The starting design is a nanobody directed at the prophage integrase IntS, and the target sequence may cover just one domain of that protein.

Target: MALSDTAIRNAKPQTKQYKLFDGGGLFLIVRPTGAKLWRLKYRFGGKELQLSIGTYPETTLKEARERREDARRTMDAGADPSVERKKVAAAAVLAAGSTFSVIAEE

Starting nanobody: EVQLVESGGGLVQPGGSLRLSCAASGYTFSTYDFGWYRQAPGKGREFVAAILKSGSTNYADSVKGRFTISRDNSKNTVYLQMNSLRAEDTAVYYCAAGTEYDPDTTYWGQGTQVTVSS

Folding the sequences together gives this model.
């Protein structure tokens, strides 16, 4: 059954972390400390994998669902969403580093 | 490695108050989320209260309005103020800690006994 924002807000921590499922591989981990972590379970290259896609409430339920759909599109195109995210992050770090280097060289 | 040491437990009459402390040692206190749990004799460990590094709090329904969790980052300590205590609050109270930098690990203290008895 799909999650609601009320169900997520009302989820209480337990001694062992547990999962709340939204469907399509999207779930939320409720940590014993009360932290709520979005994960996407998927298969790629014959392996079962998980993608970390944010922390509730900074990443809303709507945003988490959008990121699930983005990951599905990436997989439909034959790419591993985890690898694609690393490429984007590396490119962003490189661009930021190049910008700072140019400004600081005087 | 994080170490957690609870203190402040004891014997108190119904309606009384206690303040529990959880002293944390380790890498960076301010990045940790914390929780209090309790375990009565013959029962499972149950959630009491939590406080995230953001300061956001969450309480079990059975303690709402009576218990207050807080943290003091300057003293590396988490507190549980317990008011209007009842016999059913009798338990060993445990502190729990976790951080985003080690998301699969939960640290637990040794526990402190709280006994509410007339």
């Amino acid at each position: 059954m799909a999650l609601s924002d009320t169900a997520i807000r009302n989820a209480k921590p337990q001694t062992k972390q547990y999962k709340l499922f939204d469907g399509g591989g999207l779930f939320l981990i409720v940590r014993p400390t009360g932290a709520k972590l979005w994960r996407l379970k998927y298969r790629f290259g014959g392996k079962e994998l998980q993608l970390s896609i944010g922390t509730y409430p900074e990443t809303t339920l709507k945003e988490a669902r959008e990121r699930r759909e983005d990951a599905r599109r990436t997989m439909d195109a034959g790419a591993d969403p985890s690898v694609e995210r690393k490429k984007v992050a590396a490119a962003a770090v490189l661009a930021a580093g190049s910008t700072f280097s140019v400004i600081a060289e005087e | 490695e994080v170490q957690l040491v609870e203190s402040g437990g004891g014997l108190v009459q119904p309606g009384g108050s206690l303040r529990l402390s959880c002293a944390a040692s380790g890498y960076t206190f301010s990045t940790y989320d914390f929780g209090w749990y309790r375990q009565a004799p013959g029962k499972g460990r149950e959630f009491v209260a939590a406080i995230l590094k953001s300061g956001s709090t969450n309480y079990a329904d059975s303690v709402k309005g009576r218990f207050t969790i807080s943290r003091d980052n300057s003293k590396n300590t988490v507190y549980l103020q317990m008011n209007s205590l009842r016999a059913e609050d009798t338990a060993v109270y445990y502190c729990a800690a976790g951080t985003e930098y080690d998301p699969d690990t939960t640290y637990w203290g040794q526990g402190t006994q709280v006994t509410v008895s007339s």

Residues are numbered sequentially along each chain, without an antibody numbering scheme. Every structure and every effect on binding here is computed by structure prediction, not measured.

The nanobody uses framework as well as loops. Its Tyr37 lies against target Gln14, Thr15 and Pro32, hydrogen bonding to the backbone of Gln14 and Pro32, while its Phe47 and Trp108 rest on target Pro13 and Thr15. CDR1 meets target Thr33, CDR2 reaches Lys12, Gly34 and Ala35, and CDR3 runs past Arg31 and Pro32. Each candidate alters the working design, the best one so far, and is compared with it.

## Candidate 1: S56Y, P103V, T106V

Binder Ser56, in CDR2, has no stable contact. In CDR3, Pro103 makes a backbone hydrogen bond to target Arg31, and Thr106 rests on target Pro32.

This candidate is predicted to bind more tightly and becomes the working design. Val103 keeps the backbone bond, packs against Arg31 and adds a backbone bond to target Gln17, while binder Asp102 also bonds to Arg31. Val106 stays on Pro32, and Tyr56 finds no lasting partner. Replacing proline may let the loop fit better, though the three substitutions cannot be separated here.

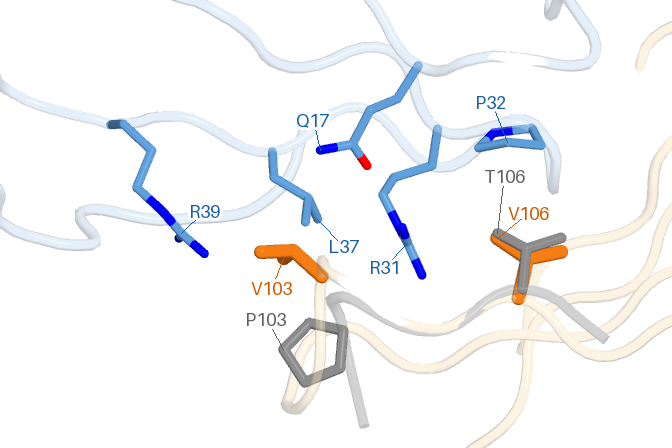
P103V and T106V beside target Gln17, Arg31 and Pro32, with old side chains gray, new ones orange and target residues blue. Only one of the repeated predictions is pictured each time, with dashes for its possible hydrogen bonds; some don't hold up in repeat predictions, and the text doesn't count them.

## Candidate 2: A97K, D102A, T105S

All three lie in CDR3. Ala97 grazes target Thr33, while Asp102 and Thr105 bond through their backbones to target Arg31.

Predicted affinity decreases sharply, and the working design stays. No reliable pose emerges. A long, charged lysine may not fit at position 97, or the smaller side chains may support the loop less well.

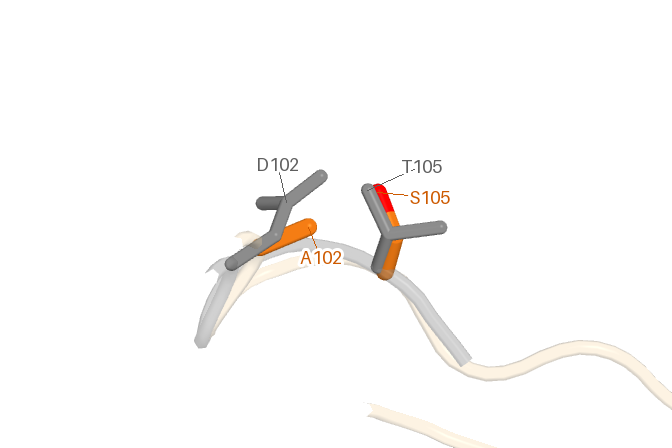
D102A and T105S, with no target residue near enough to be drawn.

## Candidate 3: F34I

Phe34, in CDR1, only brushes target Thr33.

The candidate is predicted to bind more tightly, so Ile34 is carried forward. It touches Thr33 just as lightly, but binder Asp33 now packs on target Ala35, and binder Leu52 leaves target Gly34. Position 34 usually faces a nanobody's core, so a smaller hydrophobic residue may help indirectly by resettling the loops.

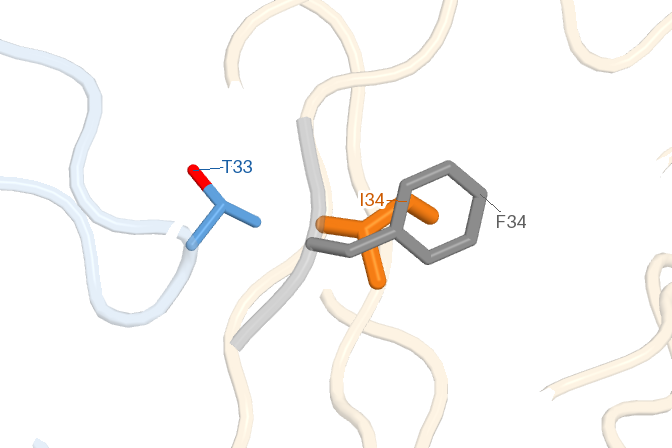
F34I beside target Thr33.

## Candidate 4: T28G, N58S

Thr28, in CDR1, has no consistent contact. Asn58, in CDR2, by now only skims target Pro13 and Lys36.

Predicted affinity increases, and both substitutions enter the working design. Neither new residue holds on to the target, so the contacts do not explain the gain.

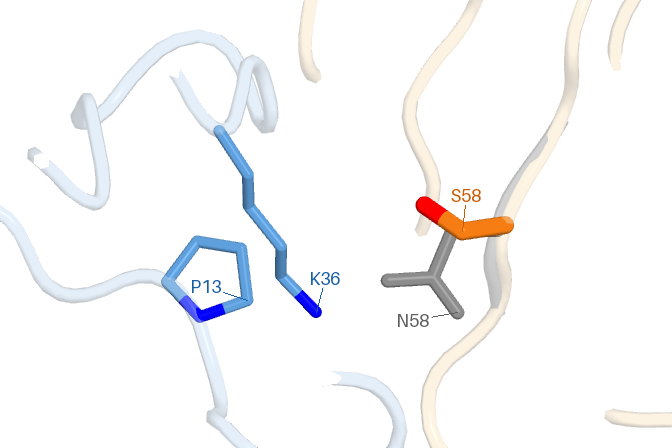
N58S near target Pro13 and Lys36.

## Candidate 5: A97S, G98R

At the base of CDR3, Ala97 lightly touches target Thr33, and Gly98 brushes target Arg31 and Thr33.

The pair is predicted to bind far more weakly and is dropped. The complex has no dependable pose. Arginine plausibly brings too much bulk, along with a positive charge near Arg31, although Ser97 may contribute.

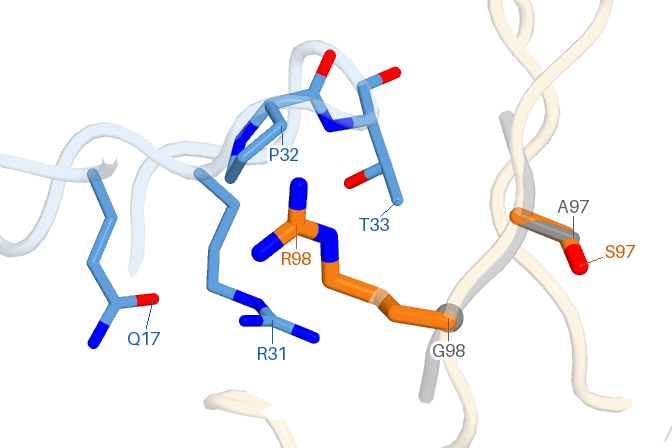
G98R and A97S laid onto the earlier design's pose, near target Gln17, Arg31, Pro32 and Thr33.

## Candidate 6: D33F

Asp33, in CDR1, sits against target Ala35.

Predicted affinity falls steeply, so Asp33 stays. With phenylalanine the nanobody cannot be placed with confidence. The ring may be too large for this turn of the target, and the lost negative charge may also matter near target Arg31.

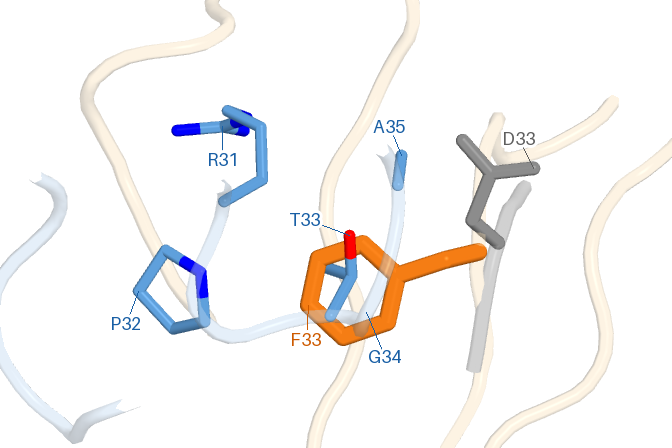
D33F laid onto the earlier design's pose, beside target residues Arg31 through Ala35.

## Candidate 7: I34D, A50G

Ile34 grazes target Thr33, and Ala50, in CDR2, grazes target Thr33 and Gly34.

This candidate is predicted to bind more weakly and is set aside. Both new residues barely reach Thr33. Binder Tyr32 gains a hydrogen bond to target Thr55, and binder Asp33 a salt bridge to target Arg31. However, packing is lost between binder Tyr37, Arg45 and Glu100 and target Gln14, Thr15 and Leu37, respectively. A charge at a normally buried position may shift the whole binding face.

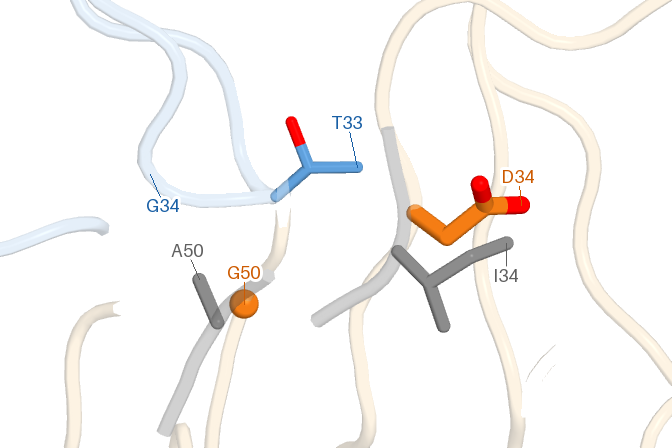
A50G and I34D near target Thr33 and Gly34.

## Candidate 8: I34F, T99Y, V106T

Two of these restore starting residues. Ile34 is in slight contact with target Thr33, as Thr99 in CDR3 is with target Arg31, and Val106 rests on target Pro32.

A large decrease in predicted affinity leaves the working design unchanged. Phe34 and Thr106 keep those contacts, Tyr99 has no firm partner, and binder Asp102 loses its bond to Arg31. Undoing F34I probably accounts for part of the loss.

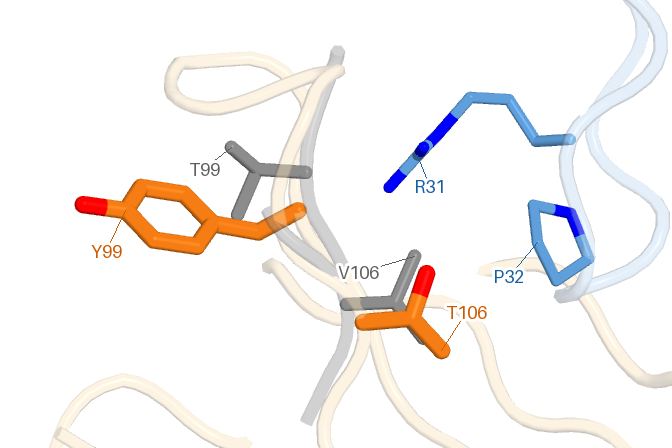
V106T and T99Y near target Arg31 and Pro32.

## Candidate 9: Y56V, V103Y, V106I

Binder Tyr56 has by now settled against target Pro57. Val103 engages target Gln17 and Arg31, and Val106 covers target Pro32.

The candidate is predicted to bind much more weakly and is not kept. Val56 loses Pro57. Tyr103 holds Arg31 and reaches target Ile29 but gives up the Gln17 bond, while Ile106 remains on Pro32. Binder Asp33 moves from target Ala35 to Thr33, and binder Thr99 bonds to Arg31. The new contacts apparently do not make up for those lost.

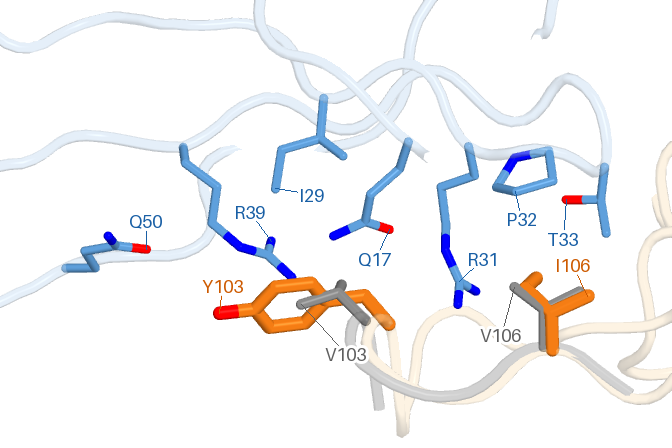
V103Y and V106I among target Gln17, Ile29, Arg31 and Pro32.

## Candidate 10: E100H

Glu100, in CDR3, packs on target Leu37, hydrogen bonds to target Thr55 and makes a backbone bond to target Arg39.

Predicted affinity is essentially unchanged, and Glu100 is retained. His100 preserves the Leu37 and Arg39 contacts and packs on Thr55 instead of bonding to it, while binder Asp33 slips off target Ala35. Negative charge seems dispensable at position 100.

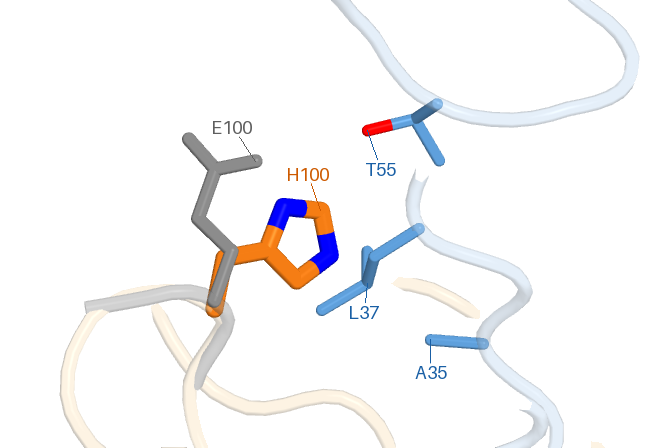
E100H near target Ala35, Leu37 and Thr55.

## Candidate 11: I34L, G98I

Ile34 just reaches target Thr33, and Gly98 skims target Arg31 and Thr33.

This pair is predicted to bind far more weakly, so neither is adopted. No trustworthy pose is found. Leucine is a conservative change, which makes crowding at position 98 the likelier cause, in line with candidate 5. Neither candidate tests that position alone.

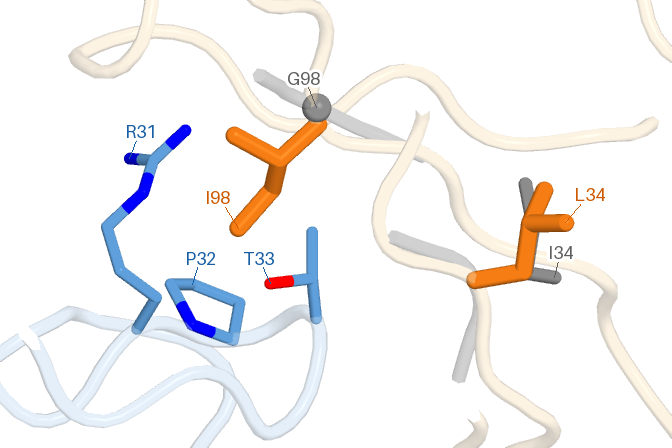
G98I and I34L laid onto the earlier design's pose, near target Arg31, Pro32 and Thr33.

## Candidate 12: S54R, A96T, E100D

Ser54, in CDR2, hydrogen bonds to target Glu58. Ala96, at the foot of CDR3, brushes target Thr33, and Glu100 engages target Leu37, Arg39 and Thr55.

Predicted affinity decreases, and the working design stands. Arg54 forms a salt bridge with Glu58, Thr96 packs on Thr33, and binder Asp61 pairs with target Lys12. The shorter Asp100 keeps Leu37 and Thr55 but loses the backbone bond to Arg39, and binder Asp33 leaves target Ala35. Exposed salt bridges often contribute little because water competes for the charges, which may apply here.

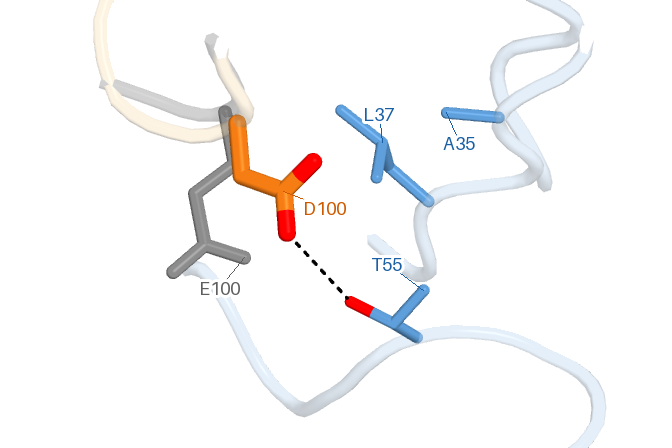
E100D near target Ala35, Leu37 and Thr55.

## Candidate 13: Y56R, V103P, V106T

Binder Tyr56 lies on target Pro57, Val103 on target Arg31 with a bond to Gln17, and Val106 on target Pro32.

Predicted affinity drops a long way, and the candidate is discarded. Arg56 still meets Pro57, and Thr106 keeps Pro32 while adding a hydrogen bond to Arg31. Pro103 retains only its backbone bond to Arg31, binder Asp102 loses its own, and binder Asp33 shifts from target Ala35 to Thr33. The CDR3 fit gained in candidate 1 appears undone.

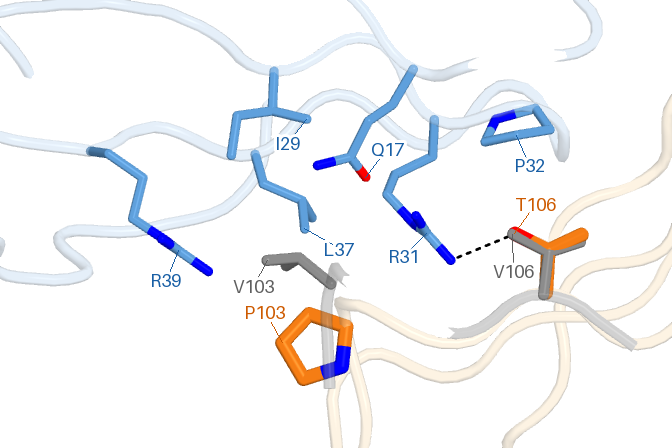
V103P and V106T near target Gln17, Arg31 and Pro32.

## Candidate 14: D33M, D104W, T105D

Asp33 rests on target Ala35. In CDR3, Asp104 grazes target Arg31, and Thr105 bonds to it through the backbone.

The candidate is predicted to bind much more weakly and goes no further. Its pose is too uncertain to read. Methionine may repeat the problem of D33F, and tryptophan may crowd Arg31.

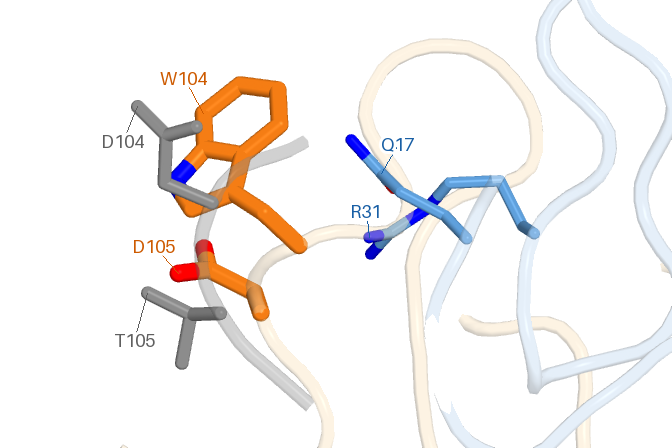
D104W and T105D laid onto the earlier design's pose, near target Gln17 and Arg31.

## Candidate 15: L52H, Y56I, D102E

In CDR2, Leu52 packs on target Ala35 and Tyr56 on target Pro57. Asp102 makes a backbone bond to target Arg31.

Predicted affinity decreases greatly, so the working design holds. His52 leaves Ala35 and only brushes target Thr55 and Glu58, whereas Ile56 and Glu102 keep their predecessors' contacts. Binder Thr99 gains a bond to Arg31, but Glu100 comes off target Leu37, and Val103 loses its Gln17 bond and Arg31 packing. Both loops seem less well seated, with no single cause isolated.

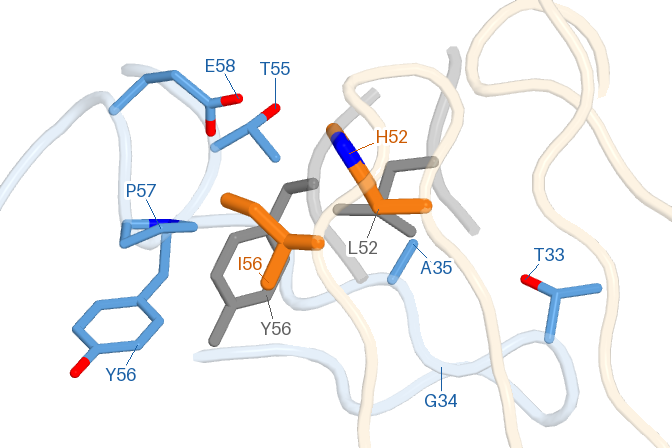
L52H and Y56I near target Ala35, Thr55, Pro57 and Glu58.

## Candidate 16: V103P

Val103 packs on target Arg31, and its backbone bonds to target Gln17 and Arg31.

With proline restored, the nanobody is predicted to bind more weakly, and Val103 stays. The Gln17 bond, the Arg31 packing and binder Asp102's bond to Arg31 all disappear. Proline lacks a backbone NH and restricts the loop's shape, and either could explain this. Made alone, this reversal supports a role for P103V in candidate 1's gain.

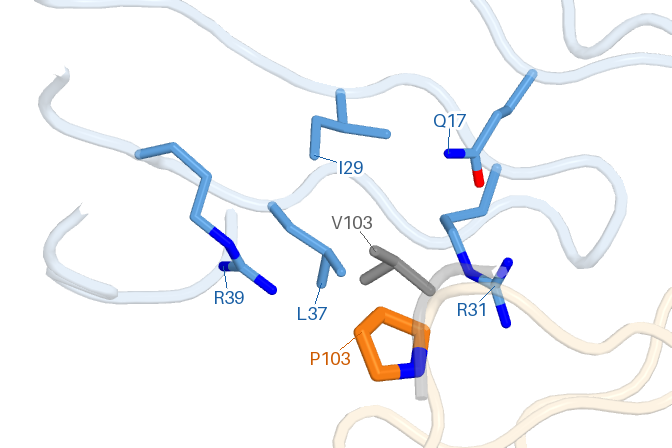
V103P near target Gln17, Ile29 and Arg31.

## Candidate 17: S54Y, A96H

Ser54 hydrogen bonds to target Glu58, and Ala96 lightly touches target Thr33.

Predicted affinity is far lower, and both substitutions are rejected. No convincing pose remains. Histidine may overfill the space beside Thr33, though tyrosine could also disturb the Glu58 contact.

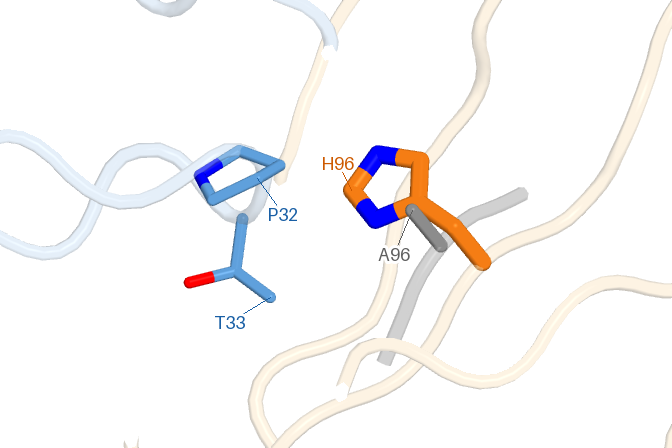
A96H near target Pro32 and Thr33.

## The final design and what IntS favors

The best design overall is candidate 4, which carries T28G, F34I, S56Y, N58S, P103V and T106V. It is predicted to bind far more tightly than the starting nanobody, with a confidently modelled interface.

Final nanobody: EVQLVESGGGLVQPGGSLRLSCAASGYGFSTYDIGWYRQAPGKGREFVAAILKSGYTSYADSVKGRFTISRDNSKNTVYLQMNSLRAEDTAVYYCAAGTEYDVDTVYWGQGTQVTVSS

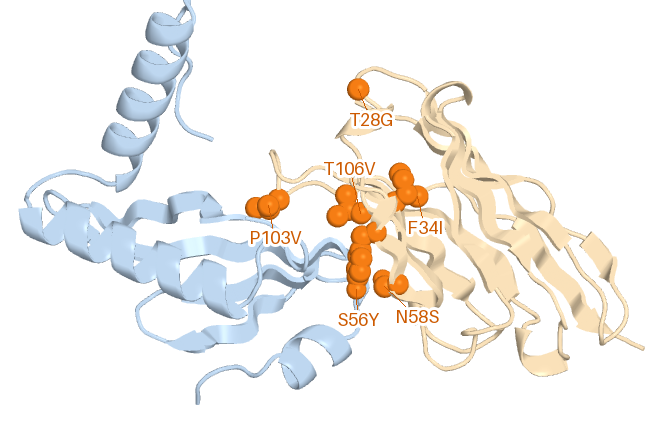
The final complex, with the target pale blue, the binder pale orange and side chains that differ from the start as orange spheres.

The predictions favor a CDR3 whose backbone bonds to target Arg31 at binder positions 102, 103 and 105. Valine suits position 103 better than proline, packing on Arg31 while its backbone reaches target Gln17. Val106 offers target Pro32 a compact nonpolar surface, though it is never tested alone. At position 100, glutamate and histidine both serve, each covering target Leu37 and keeping the backbone bond to Arg39.

Around this loop, binder Tyr37, Arg45, Phe47 and Trp108, none of them varied, lay broad or long side chains over target Pro13 to Thr15 and Pro32. Binder Asp33 and nonpolar Leu52 meet target Ala35, the small polar Ser54 bonds to target Glu58, and the ring of binder Tyr56 rests on target Pro57. Isoleucine is favored over phenylalanine at binder position 34.

The predictions argue against bulk near target Thr33, most directly at binder position 33 and, from combined substitutions, at positions 96 to 98. They also suggest avoiding a charge at position 34, and added salt bridges that come at the expense of existing packing and backbone bonds.